Biochemist: The target is the polymerase nucleotidyl transferase domain-containing protein from bacterium BMS3Abin04, and the binder is a 90-residue minibinder.

Target sequence: MVTRETRLIIKKYILELEKNGLEISKVFLFGSHAYGTPSKDSDIDLLIISPQFDSKDREKYSAILWMATETVDYLIEPIGVGENFFNSNEFSPLLDLVKAKGLEIAA

Starting binder sequence: MTAEELVAELQRELDRAVEEILKDNPGFDIEVVVRLVPPDDDDGDEAVIRFRVRNRDLYASQAFKFDLDDPEGAFDEARDKILRKIDLLQ

In silico complex, binder last:
């Protein structure tokens, strides 16, 4: 399962996002850390759902995603999505995979 | 070449690569920025590449740090990461 060290990194990242003003609805871990065989050098793939990605200021909020990786851990590779798109039936193999196999992290 | 000149050249090379990628991937938007690490912590020349890949309302936005002694390696890594995000955000 997800190692204690990886969970602590993710929690630190979520806290950094919130400190910078991102309102987080849900976070999913996907990729090798969620359902693969990760190494300590594997990317930490996160899907971040926020109502702010539905807003006209979404480009500003997308910048927080990368700024927080510089503060916490460059291995984090975040994907941002708005609540509307996440809850839609639009075609997205990524969202289908995350909904099927992703691991929800308490925000 | 100075650190600033290396960053500027890498930025131009990445801008050209992004332009070519976008020709083959309509509907995507890609931004890439190369910048020096702030000078107060660094005797060695380091830089950061930040990029954003968007398709529809999906946003991959991340950064990575690299040594300026290997700008070709940084270019290859950035391009590979961008192409992987394009595949991811289909």
């Amino acid at each position: 399962m997800v190692t204690r060290e990886t969970r602590l990194i993710i929690k630190k990242y979520i806290l950094e996002l919130e400190k910078n003003g991102l309102e987080i609805s849900k976070v999913f871990l996907f990729g090798s850390h969620a359902y693969g065989t990760p190494s300590k050098d594997s990317d930490i793939d996160l899907l971040i759902i926020s109502p702010q990605f539905d807003s006209k200021d979404r480009e500003k909020y997308s910048a927080i995603l990368w700024m927080a990786t510089e503060t916490v851990d460059y291995l984090i590779e975040p994907i941002g999505v708005g609540e509307n798109f996440f809850n839609s039936n639009e075609f997205s193999p990524l969202l289908d995979l995350v909904k099927a196999k992703g691991l929800e992290i308490a925000a | 070449m100075t650190a600033e000149e290396l960053v500027a050249e890498l930025q131009r090379e990445l801008d050209r690569a992004v332009e070519e990628i976008l020709k083959d991937n309509p509907g995507f938007d890609i931004e890439v920025v190369v910048r020096l690490v702030p000078p107060d912590d660094d005797d060695g020349d380091e830089a950061v590449i930040r990029f954003r890949v968007r398709n529809r309302d999906l946003y991959a936005s991340q950064a990575f740090k690299f040594d300026l002694d290997d700008p070709e390696g940084a270019f290859d890594e950035a391009r590979d990461k961008i192409l992987r995000k394009i595949d991811l955000l289909q």

Every effect we discuss is read from how a structure prediction model scores the interface, and the structures are modelled too, so nothing here is measured. The first candidate makes four swaps in the starting design: R35→W, A60→F, Q62→W and A63→L. Binder R35, on strand 1, forms a salt bridge with target E70. The others sit on strand 3: A60 is only near target P78 and I79, Q62 hydrogen-bonds to target E77, and A63 lies against target E70 and Y74. What happens?

Structural biologist: The modelled interface deteriorates, so the starting design remains the baseline. W35 makes no lasting contact with the target. The other three hold on or gain: F60 reaches I79, W62 keeps its hydrogen bond to E77, and L63 adds contact with target W66. Losing the charge pair with E70 is a plausible cost, but four swaps came together and none can be singled out.

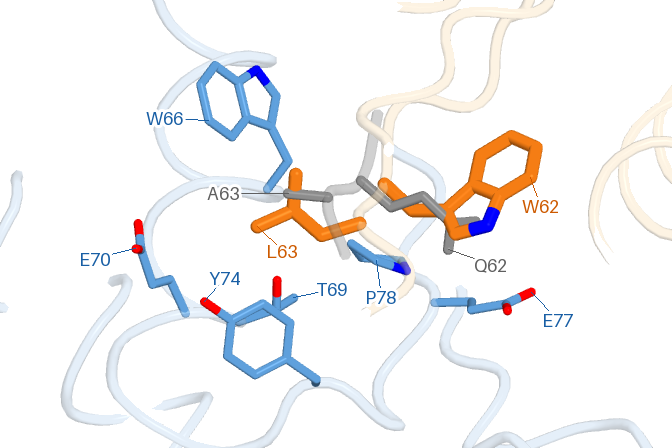
Close-up of A63→L and Q62→W, with the old side chains in gray, the new ones in orange and target residues W66, T69, E70, Y74, E77 and P78 in blue. Throughout, dashed lines are the polar contacts of just the one model drawn; the discussion ignores those that don't recur across predictions.

Biochemist: Next, R50→K plus S61→A on the starting design. Binder R50, on strand 2, lies against target W66, and binder S61, on strand 3, touches target L65.

Structural biologist: This pair is expected to help, and it becomes the new baseline, carrying K50 and A61. K50 stays against W66 and also forms a salt bridge with target E70, which R50 did not do in the model. A61 now meets W66, and its backbone hydrogen-bonds with that of target P78. The likely reason is a better-placed positive charge beside E70 together with a small nonpolar residue near W66, though the two swaps are not separated.

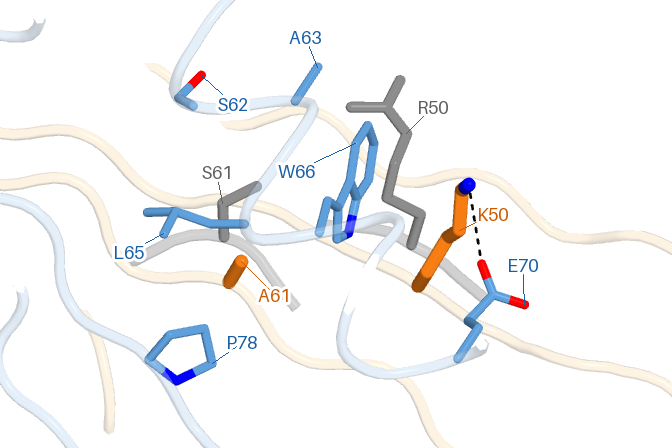
Close-up of S61→A and R50→K, with target residues S62, A63, L65, W66, E70 and P78.

Biochemist: On that baseline, consider R52→L plus Y59→N. Binder R52, on strand 2, has a salt bridge with target E59, hydrogen bonds to S62 and to the backbone of E59, and contact with W66. Binder Y59, on strand 3, covers target F53, R58, S62 and G80, hydrogen-bonds to R58, and pairs through its backbone with G80.

Structural biologist: The predicted effect is close to nil, so these swaps are not carried forward. L52 gives up the polar contacts but still covers S62 and W66. N59 loses F53, yet keeps the hydrogen bond to R58 and the backbone pairing, and its side chain adds a hydrogen bond to the backbone of G80. Probably the losses and gains roughly cancel.

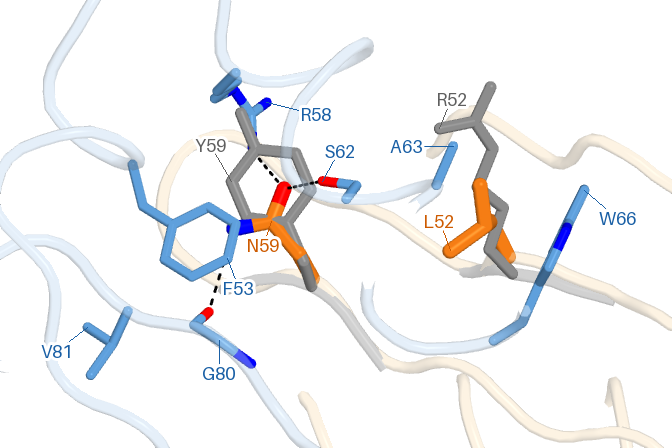
Close-up of Y59→N and R52→L, with target residues F53, R58, S62, A63, W66, G80 and V81.

Biochemist: The next candidate combines V48→Y, A61→M, A63→K and L89→Y. In the baseline, binder V48 on strand 2 and A63 on strand 3 both touch target Y74, A61 sits against W66, and L89 on helix 2 covers target I79.

Structural biologist: It is expected to hurt badly, and the baseline stays. M61 touches S62, L65 and W66, and K63 gains a salt bridge with E70. However, Y48 loses Y74, Y89 loses I79, and the whole binder shifts on the target, breaking the salt bridge between binder R35 and E70. The larger side chains may not fit the original placement, but the contacts cannot say which one is responsible.

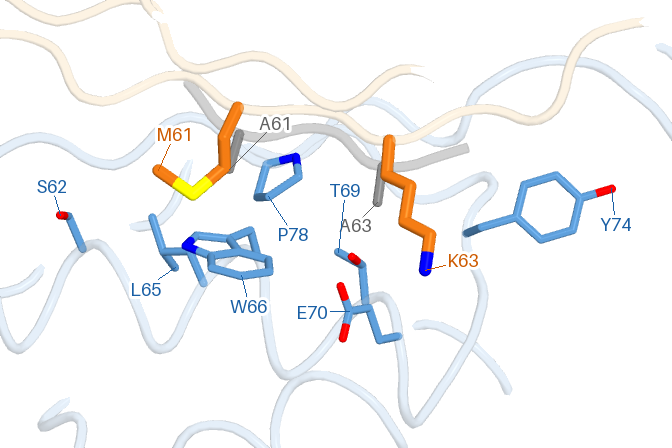
Close-up of A61→M and A63→K, with target residues S62, L65, W66, T69, E70, Y74 and P78.

Biochemist: What about two tryptophans, E31→W plus F51→W? Binder E31, on strand 1, rests against W66. F51, on strand 2, offers W66 a hydrogen bond from its backbone.

Structural biologist: The predicted effect is negative, and the baseline is unchanged. W31 still rests against W66, while W51 has no lasting contact and the backbone hydrogen bond is gone. Binder K81 meanwhile gains salt bridges with target D43 and E77, so the contacts explain the decline only in part.

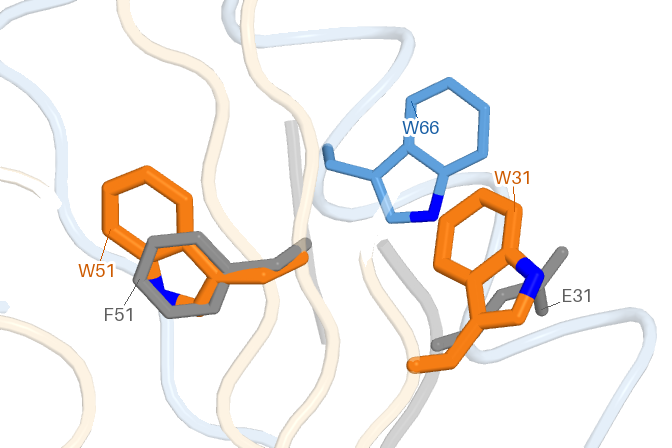
Close-up of E31→W and F51→W, with target residue W66.

Biochemist: Now R52→L and Y59→N return, joined by D57→E and A63→V. Binder D57, in the loop between strands 2 and 3, has a salt bridge with target R58 and touches F85. A63 touches only Y74.

Structural biologist: The modelled interface improves, and all four swaps join K50 and A61 in the new baseline. L52 and N59 behave much as before, with L52 now also reaching target A63. E57 keeps F85 but loses the salt bridge and comes near target E90, which carries the same charge. V63 spans W66, T69, E70 and Y74. Since R52→L plus Y59→N alone changed little, the gain appears only once D57→E and A63→V are added. The wider nonpolar contact of V63 is a plausible source, but those two swaps were not tested apart.

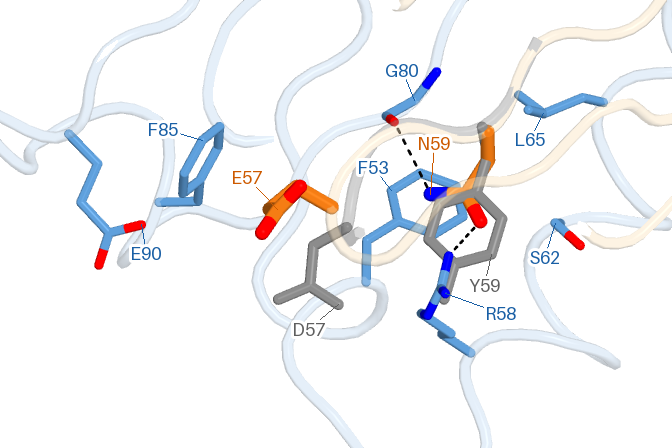
Close-up of Y59→N and D57→E, with target residues F53, R58, S62, L65, G80, F85 and E90.

Biochemist: From there, K50→T, R56→K, A60→G and A61→S. Binder K50 lies on W66 and pairs with E70. R56, in the loop, hydrogen-bonds to R58 through its backbone. A60 sits near P78 and I79, and A61 meets L65, W66 and P78.

Structural biologist: This candidate is predicted to be worse, so the baseline holds. T50 keeps W66 but has no charge to pair with E70, which is a likely part of the cost. S61 keeps W66 and its backbone bond to P78, but loses side-chain contact with L65 and P78. K56 and G60 behave like the residues they replace. Elsewhere, binder E31 and V33 drop away from W66.

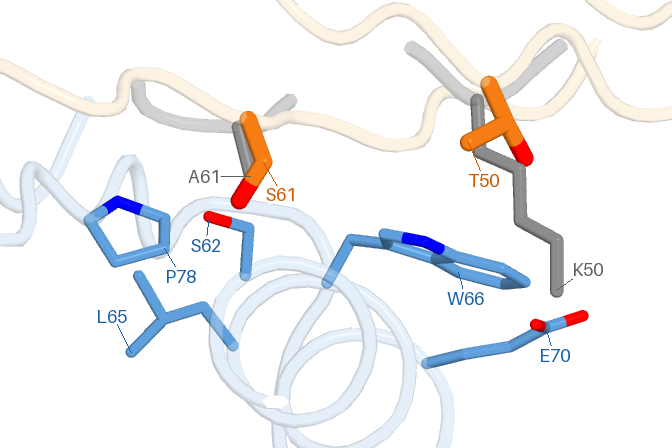
Close-up of A61→S and K50→T, with target residues S62, L65, W66, E70 and P78.

Biochemist: Try E31→D, R35→N, L58→E and K85→V. Binder E31 touches W66 despite lying near like-charged E59, R35 pairs with E70, L58 in the loop covers target I79 and V81, and K85 on helix 2 pairs with E77.

Structural biologist: The swaps are expected to hurt, and the baseline stays. D31 does what E31 did. N35 and V85 make no steady contact, so two salt bridges vanish, a reasonable suspect for the decline. E58 gives up I79, keeps V81, and picks up F85 and a hydrogen bond to S92. The separate effects remain unresolved.

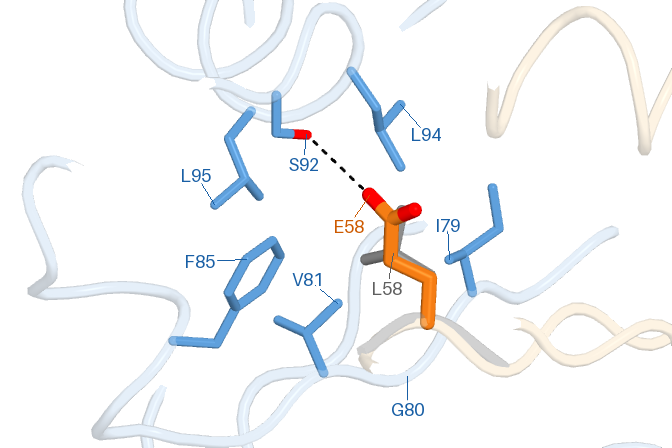
Close-up of L58→E, with target residues I79, G80, V81, F85, S92, L94 and L95.

Biochemist: A smaller change: L52→N plus K85→R. Binder L52 now covers S62, A63 and W66, and K85 pairs with E77.

Structural biologist: The modelled interface gets worse, and neither swap is kept. R85 preserves the salt bridge with E77. N52 gains a side-chain hydrogen bond to the backbone of S62 but loses A63. That points towards position 52, where a polar side chain probably suits the nonpolar surroundings less well, although the pair was tested only together.

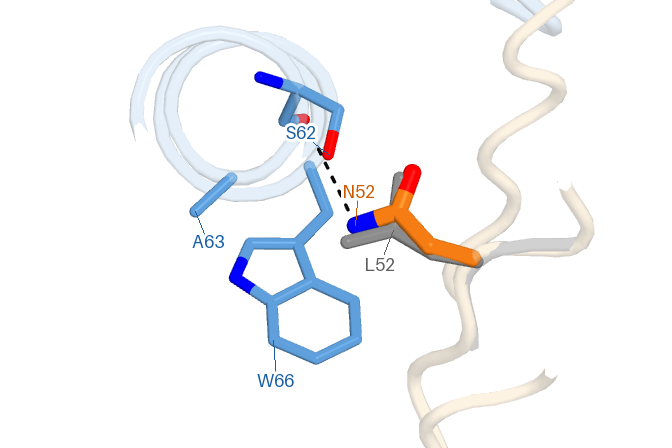
Close-up of L52→N, with target residues S62, A63 and W66.

Biochemist: Next come V33→K, A61→R, K65→M and L88→F. Binder V33, on strand 1, touches W66. A61 meets L65, W66 and P78, K65 on strand 3 lies along Y74, and L88 on helix 2 covers I79 and L94.

Structural biologist: The predicted effect is strongly negative, and the baseline stands. The model no longer places the binder reliably, so no new contacts can be read for any of the four. Putting long charged side chains at 33 and 61, both beside W66, is a likely problem, but this candidate cannot prove it.

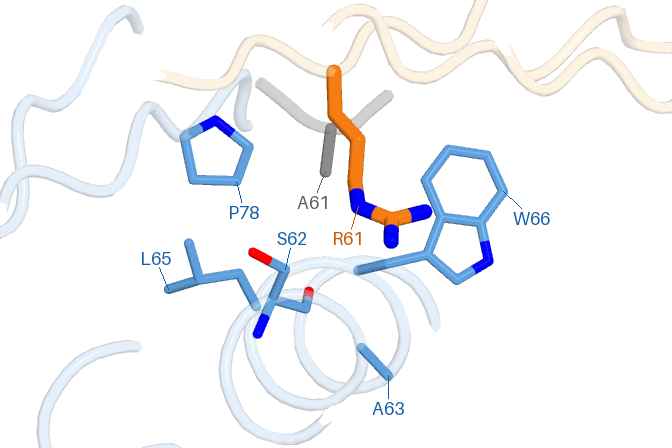
Close-up of A61→R, with target residues S62, A63, L65, W66 and P78.

Biochemist: And F51→Y, L58→V, K65→P and L88→E? Binder F51 only grazes W66, L58 covers I79 and V81, K65 lies along Y74, and L88 covers I79 and L94.

Structural biologist: A large deterioration is predicted, so nothing changes in the baseline. Y51 and P65 keep roughly the contacts they inherit. V58 holds V81 but loses I79, and E88 has no lasting contact at all. A charged residue is a poor match for nonpolar I79 and L94, which may account for part of the loss.

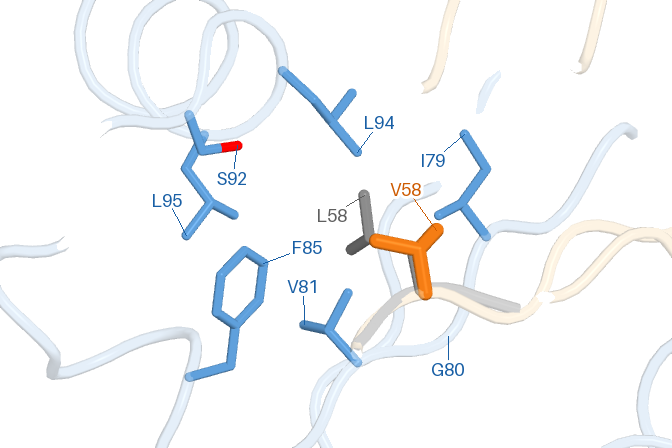
Close-up of L58→V, with target residues I79, G80, V81, F85, S92, L94 and L95.

Biochemist: Consider R54→H plus Q90→F. Binder R54, on strand 2, has a salt bridge with E59 and a hydrogen bond to S62, though it also sits near like-charged R58. Q90, at the binder's end, is just within reach of P93.

Structural biologist: This one is expected to hurt, and the baseline is kept. H54 loses both E59 and S62 and merely grazes R58, while F90 gains nothing over Q90. The contacts point to 54, where the shorter histidine, usually less charged than arginine, is probably a weak substitute.

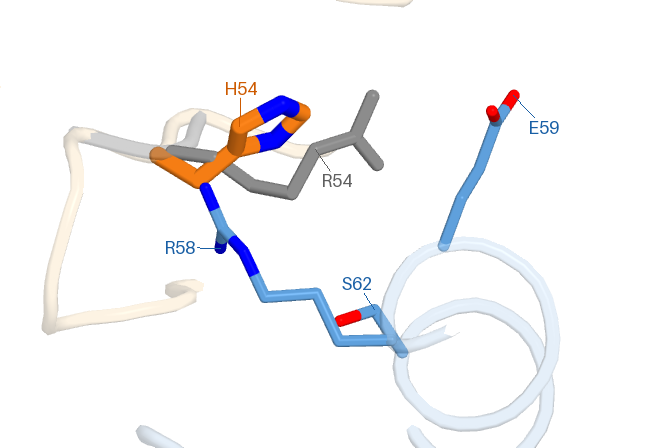
Close-up of R54→H, with target residues R58, E59 and S62.

Biochemist: Then F51→A, L52→V, L58→M and L89→F, which keep every position nonpolar. F51 grazes W66, L52 covers S62, A63 and W66, L58 covers I79 and V81, and L89 touches I79.

Structural biologist: Even so, the modelled interface deteriorates sharply, and the baseline remains. M58 trades I79 for F85 and L94, and F89 adds L94. But A51 touches nothing, V52 only skims S62 and W66, and binder E31 and V33 lose W66 while K50 loses E70. The shorter V52 may leave W66 poorly covered, though the group cannot be untangled.

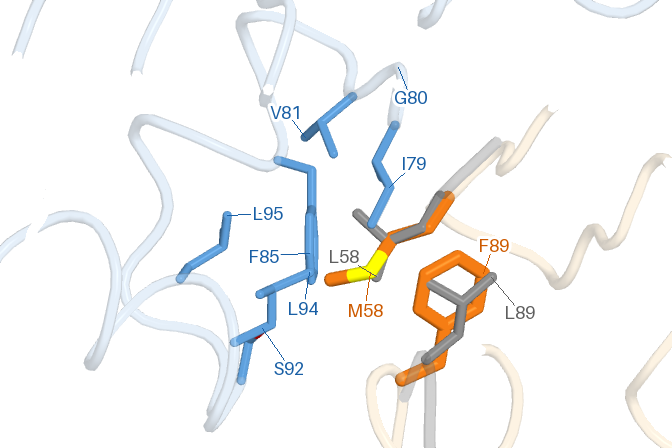
Close-up of L58→M and L89→F, with target residues I79, G80, V81, F85, S92, L94 and L95.

Biochemist: What of R54→W, R56→L, K65→R and K85→E? Binder R54 pairs with E59, R56 bonds to R58 through its backbone, K65 lies along Y74, and K85 pairs with E77.

Structural biologist: The predicted effect is heavily negative, so the baseline is untouched. L56 keeps the backbone bond, and R65 adds a hydrogen bond to Y74. W54 still touches E59 but has no salt bridge, and E85 now faces E77 with the same charge. Replacing attraction with repulsion there probably contributes.

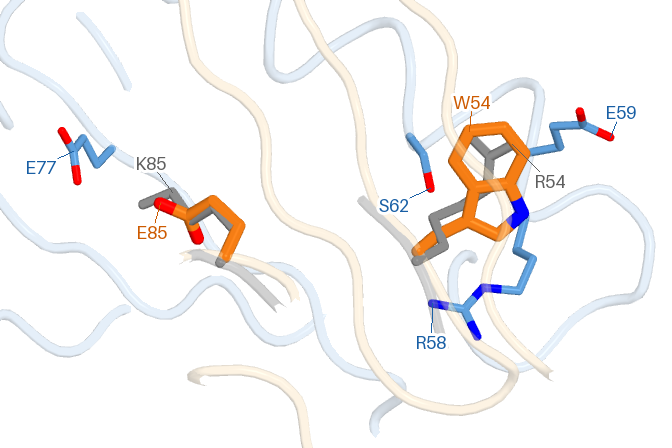
Close-up of R54→W and K85→E, with target residues R58, E59, S62 and E77.

Biochemist: Next, L52→S, N55→Y, A60→W and V63→W. Binder L52 covers S62, A63 and W66. N55, in the loop, bonds to R58 through its backbone, A60 is near P78 and I79, and V63 spans W66, T69, E70 and Y74.

Structural biologist: It is expected to hurt a great deal, and the baseline holds. S52 only just reaches W66, and Y55 loses the bond to R58. W60 gains I79. W63 hydrogen-bonds to T69 and keeps E70 and Y74, but loses W66. Nonpolar cover over W66 thins out, a likely though unisolated cause.

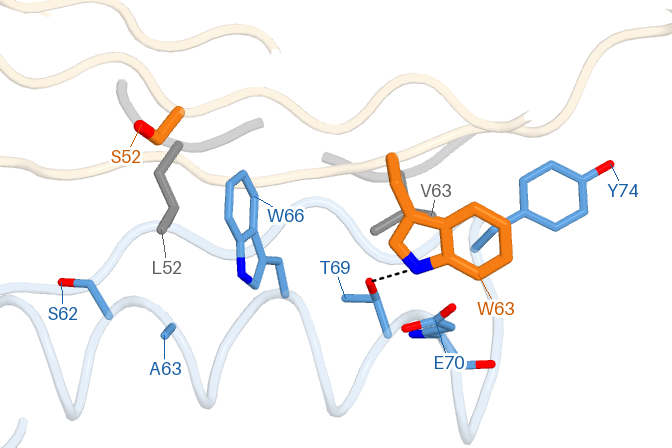
Close-up of V63→W and L52→S, with target residues S62, A63, W66, T69, E70 and Y74.

Biochemist: Now E31→D, R54→K, K65→E and K85→M. Binder E31 touches W66, R54 holds E59 and S62, K65 lies along Y74, and K85 pairs with E77.

Structural biologist: The modelled interface is worse, and the baseline stays. D31 and E65 retain the earlier contacts. K54 keeps the salt bridge with E59 but loses the hydrogen bond to S62. M85 carries no charge and loses E77, a plausible contributor.

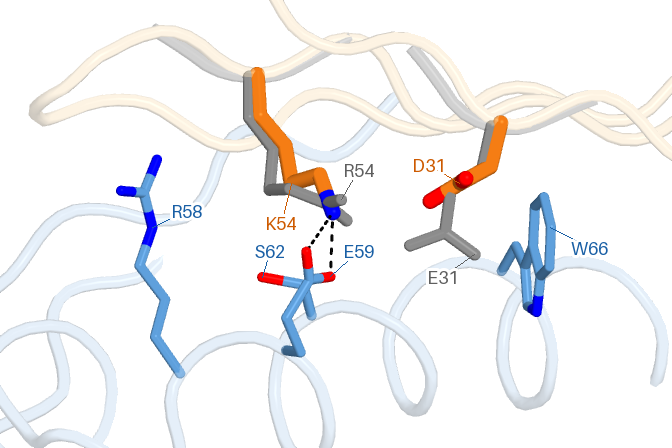
Close-up of R54→K and E31→D, with target residues R58, E59, S62 and W66.

Biochemist: How about N55→T plus Q90→E? Binder N55 contributes a backbone hydrogen bond to R58, and binder Q90 only brushes P93.

Structural biologist: Essentially no change is predicted, so the swaps are not adopted. T55 keeps the backbone bond, which does not depend on its side chain, and the new glutamate at 90 still only brushes P93. The salt bridge between binder R54 and E59 disappears from the model, and the contacts do not explain why that costs so little here.

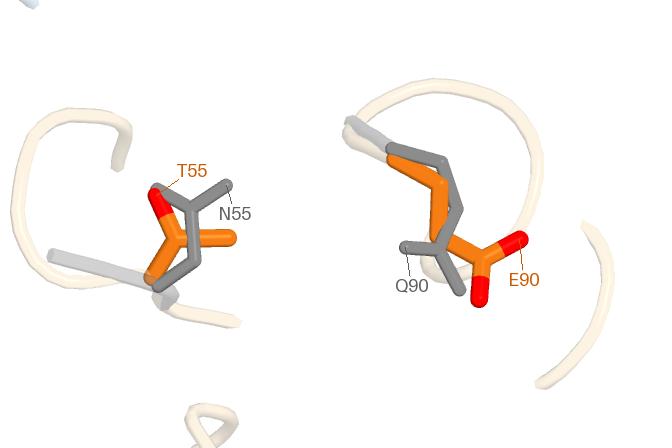
Close-up of N55→T and Q90→E, with no target residue close enough to be drawn.

Biochemist: Then F51→W, E57→D, L58→S and N59→L. Binder F51 grazes W66, E57 touches F85, L58 covers I79 and V81, and N59 hydrogen-bonds to R58 and to the backbone of G80.

Structural biologist: A large negative effect is predicted, and the baseline stands. W51 gains a backbone bond to W66, and D57 acts like E57. L59 touches F53, R58, S62 and G80 but loses its side-chain hydrogen bonds. S58 makes only faint contacts; it is small and polar, so it probably covers I79 and V81 poorly. The four effects cannot be divided.

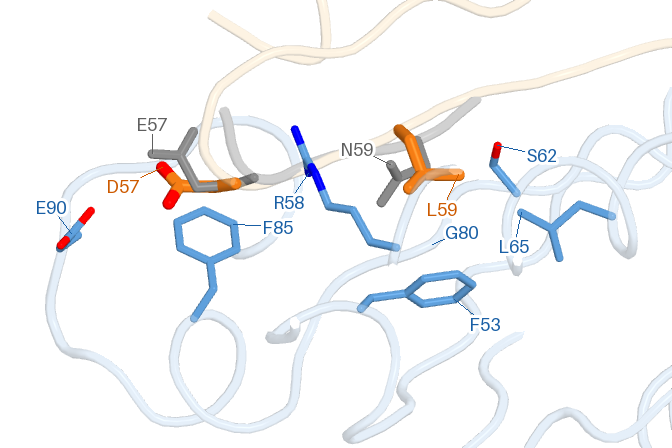
Close-up of N59→L and E57→D, with target residues F53, R58, S62, L65, G80, F85 and E90.

Biochemist: And L58→E plus K85→R? Binder L58 covers I79 and V81, and K85 pairs with E77.

Structural biologist: The modelled interface deteriorates strongly, and neither swap is kept. R85 holds E77 and adds a salt bridge with target D45. E58 keeps V81 and gains F85 and a hydrogen bond to S92, but loses I79. With the pairing at 85 intact, suspicion falls on a charged side chain in a largely nonpolar spot, though not conclusively.

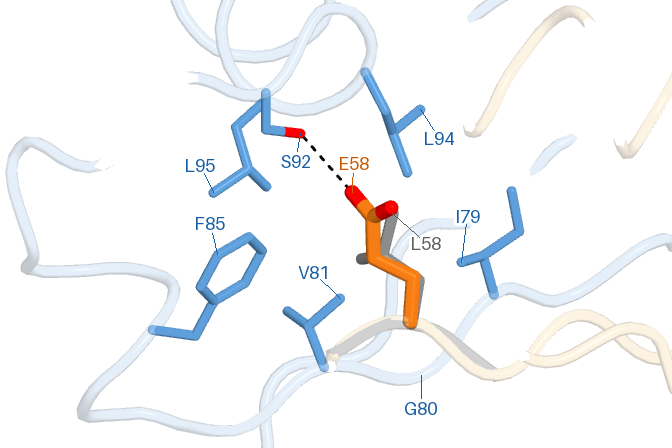
Close-up of L58→E, with target residues I79, G80, V81, F85, S92, L94 and L95.

Biochemist: Which design is best overall?

Structural biologist: The baseline set by R52→L + D57→E + Y59→N + A63→V, which also carries R50→K + S61→A. It is predicted to be better than the starting design.

Final binder sequence: MTAEELVAELQRELDRAVEEILKDNPGFDIEVVVRLVPPDDDDGDEAVIKFLVRNRELNAAQVFKFDLDDPEGAFDEARDKILRKIDLLQ

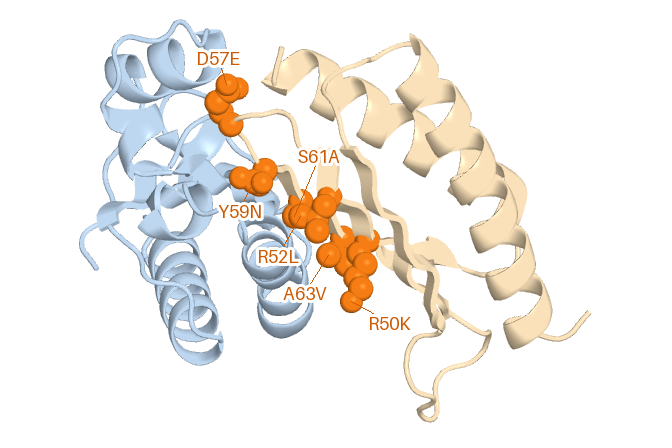
The whole final complex, with the target in pale blue, the binder in pale orange and the side chains that differ from the start as orange spheres.

Biochemist: So what does this target want from a binder?

Structural biologist: The predictions favor close, mostly nonpolar cover over target W66, framed by charge pairs. Binder V33, L52, A61 and V63 supply the cover. At 52, leucine looks preferable to asparagine, serine or valine, though arginine was roughly equal in an earlier background that also had Y59. At 61, small alanine is favored; serine, methionine and arginine all appeared in weaker candidates. At 63, valine is the best supported, while leucine, lysine and tryptophan came with losses.

A second nonpolar patch, target I79, V81 and L94, is met by binder L58, L88 and L89. Every replacement tried at these positions sat in a losing candidate, including other nonpolar residues, so leucine is the safest choice.

Around these patches, the target's acidic residues call for positive partners: binder R35 and K50 for E70, R54 for E59, and K85 for E77. Avoid neutral or acidic replacements there. Keeping the charge may not be enough, since R54→K and K85→R also appeared in losing candidates. Binder N55 and Q90 look more tolerant, at least to threonine and glutamate.

Most of these swaps were tested in groups, so treat each preference as a lead for single-swap tests, not a settled rule.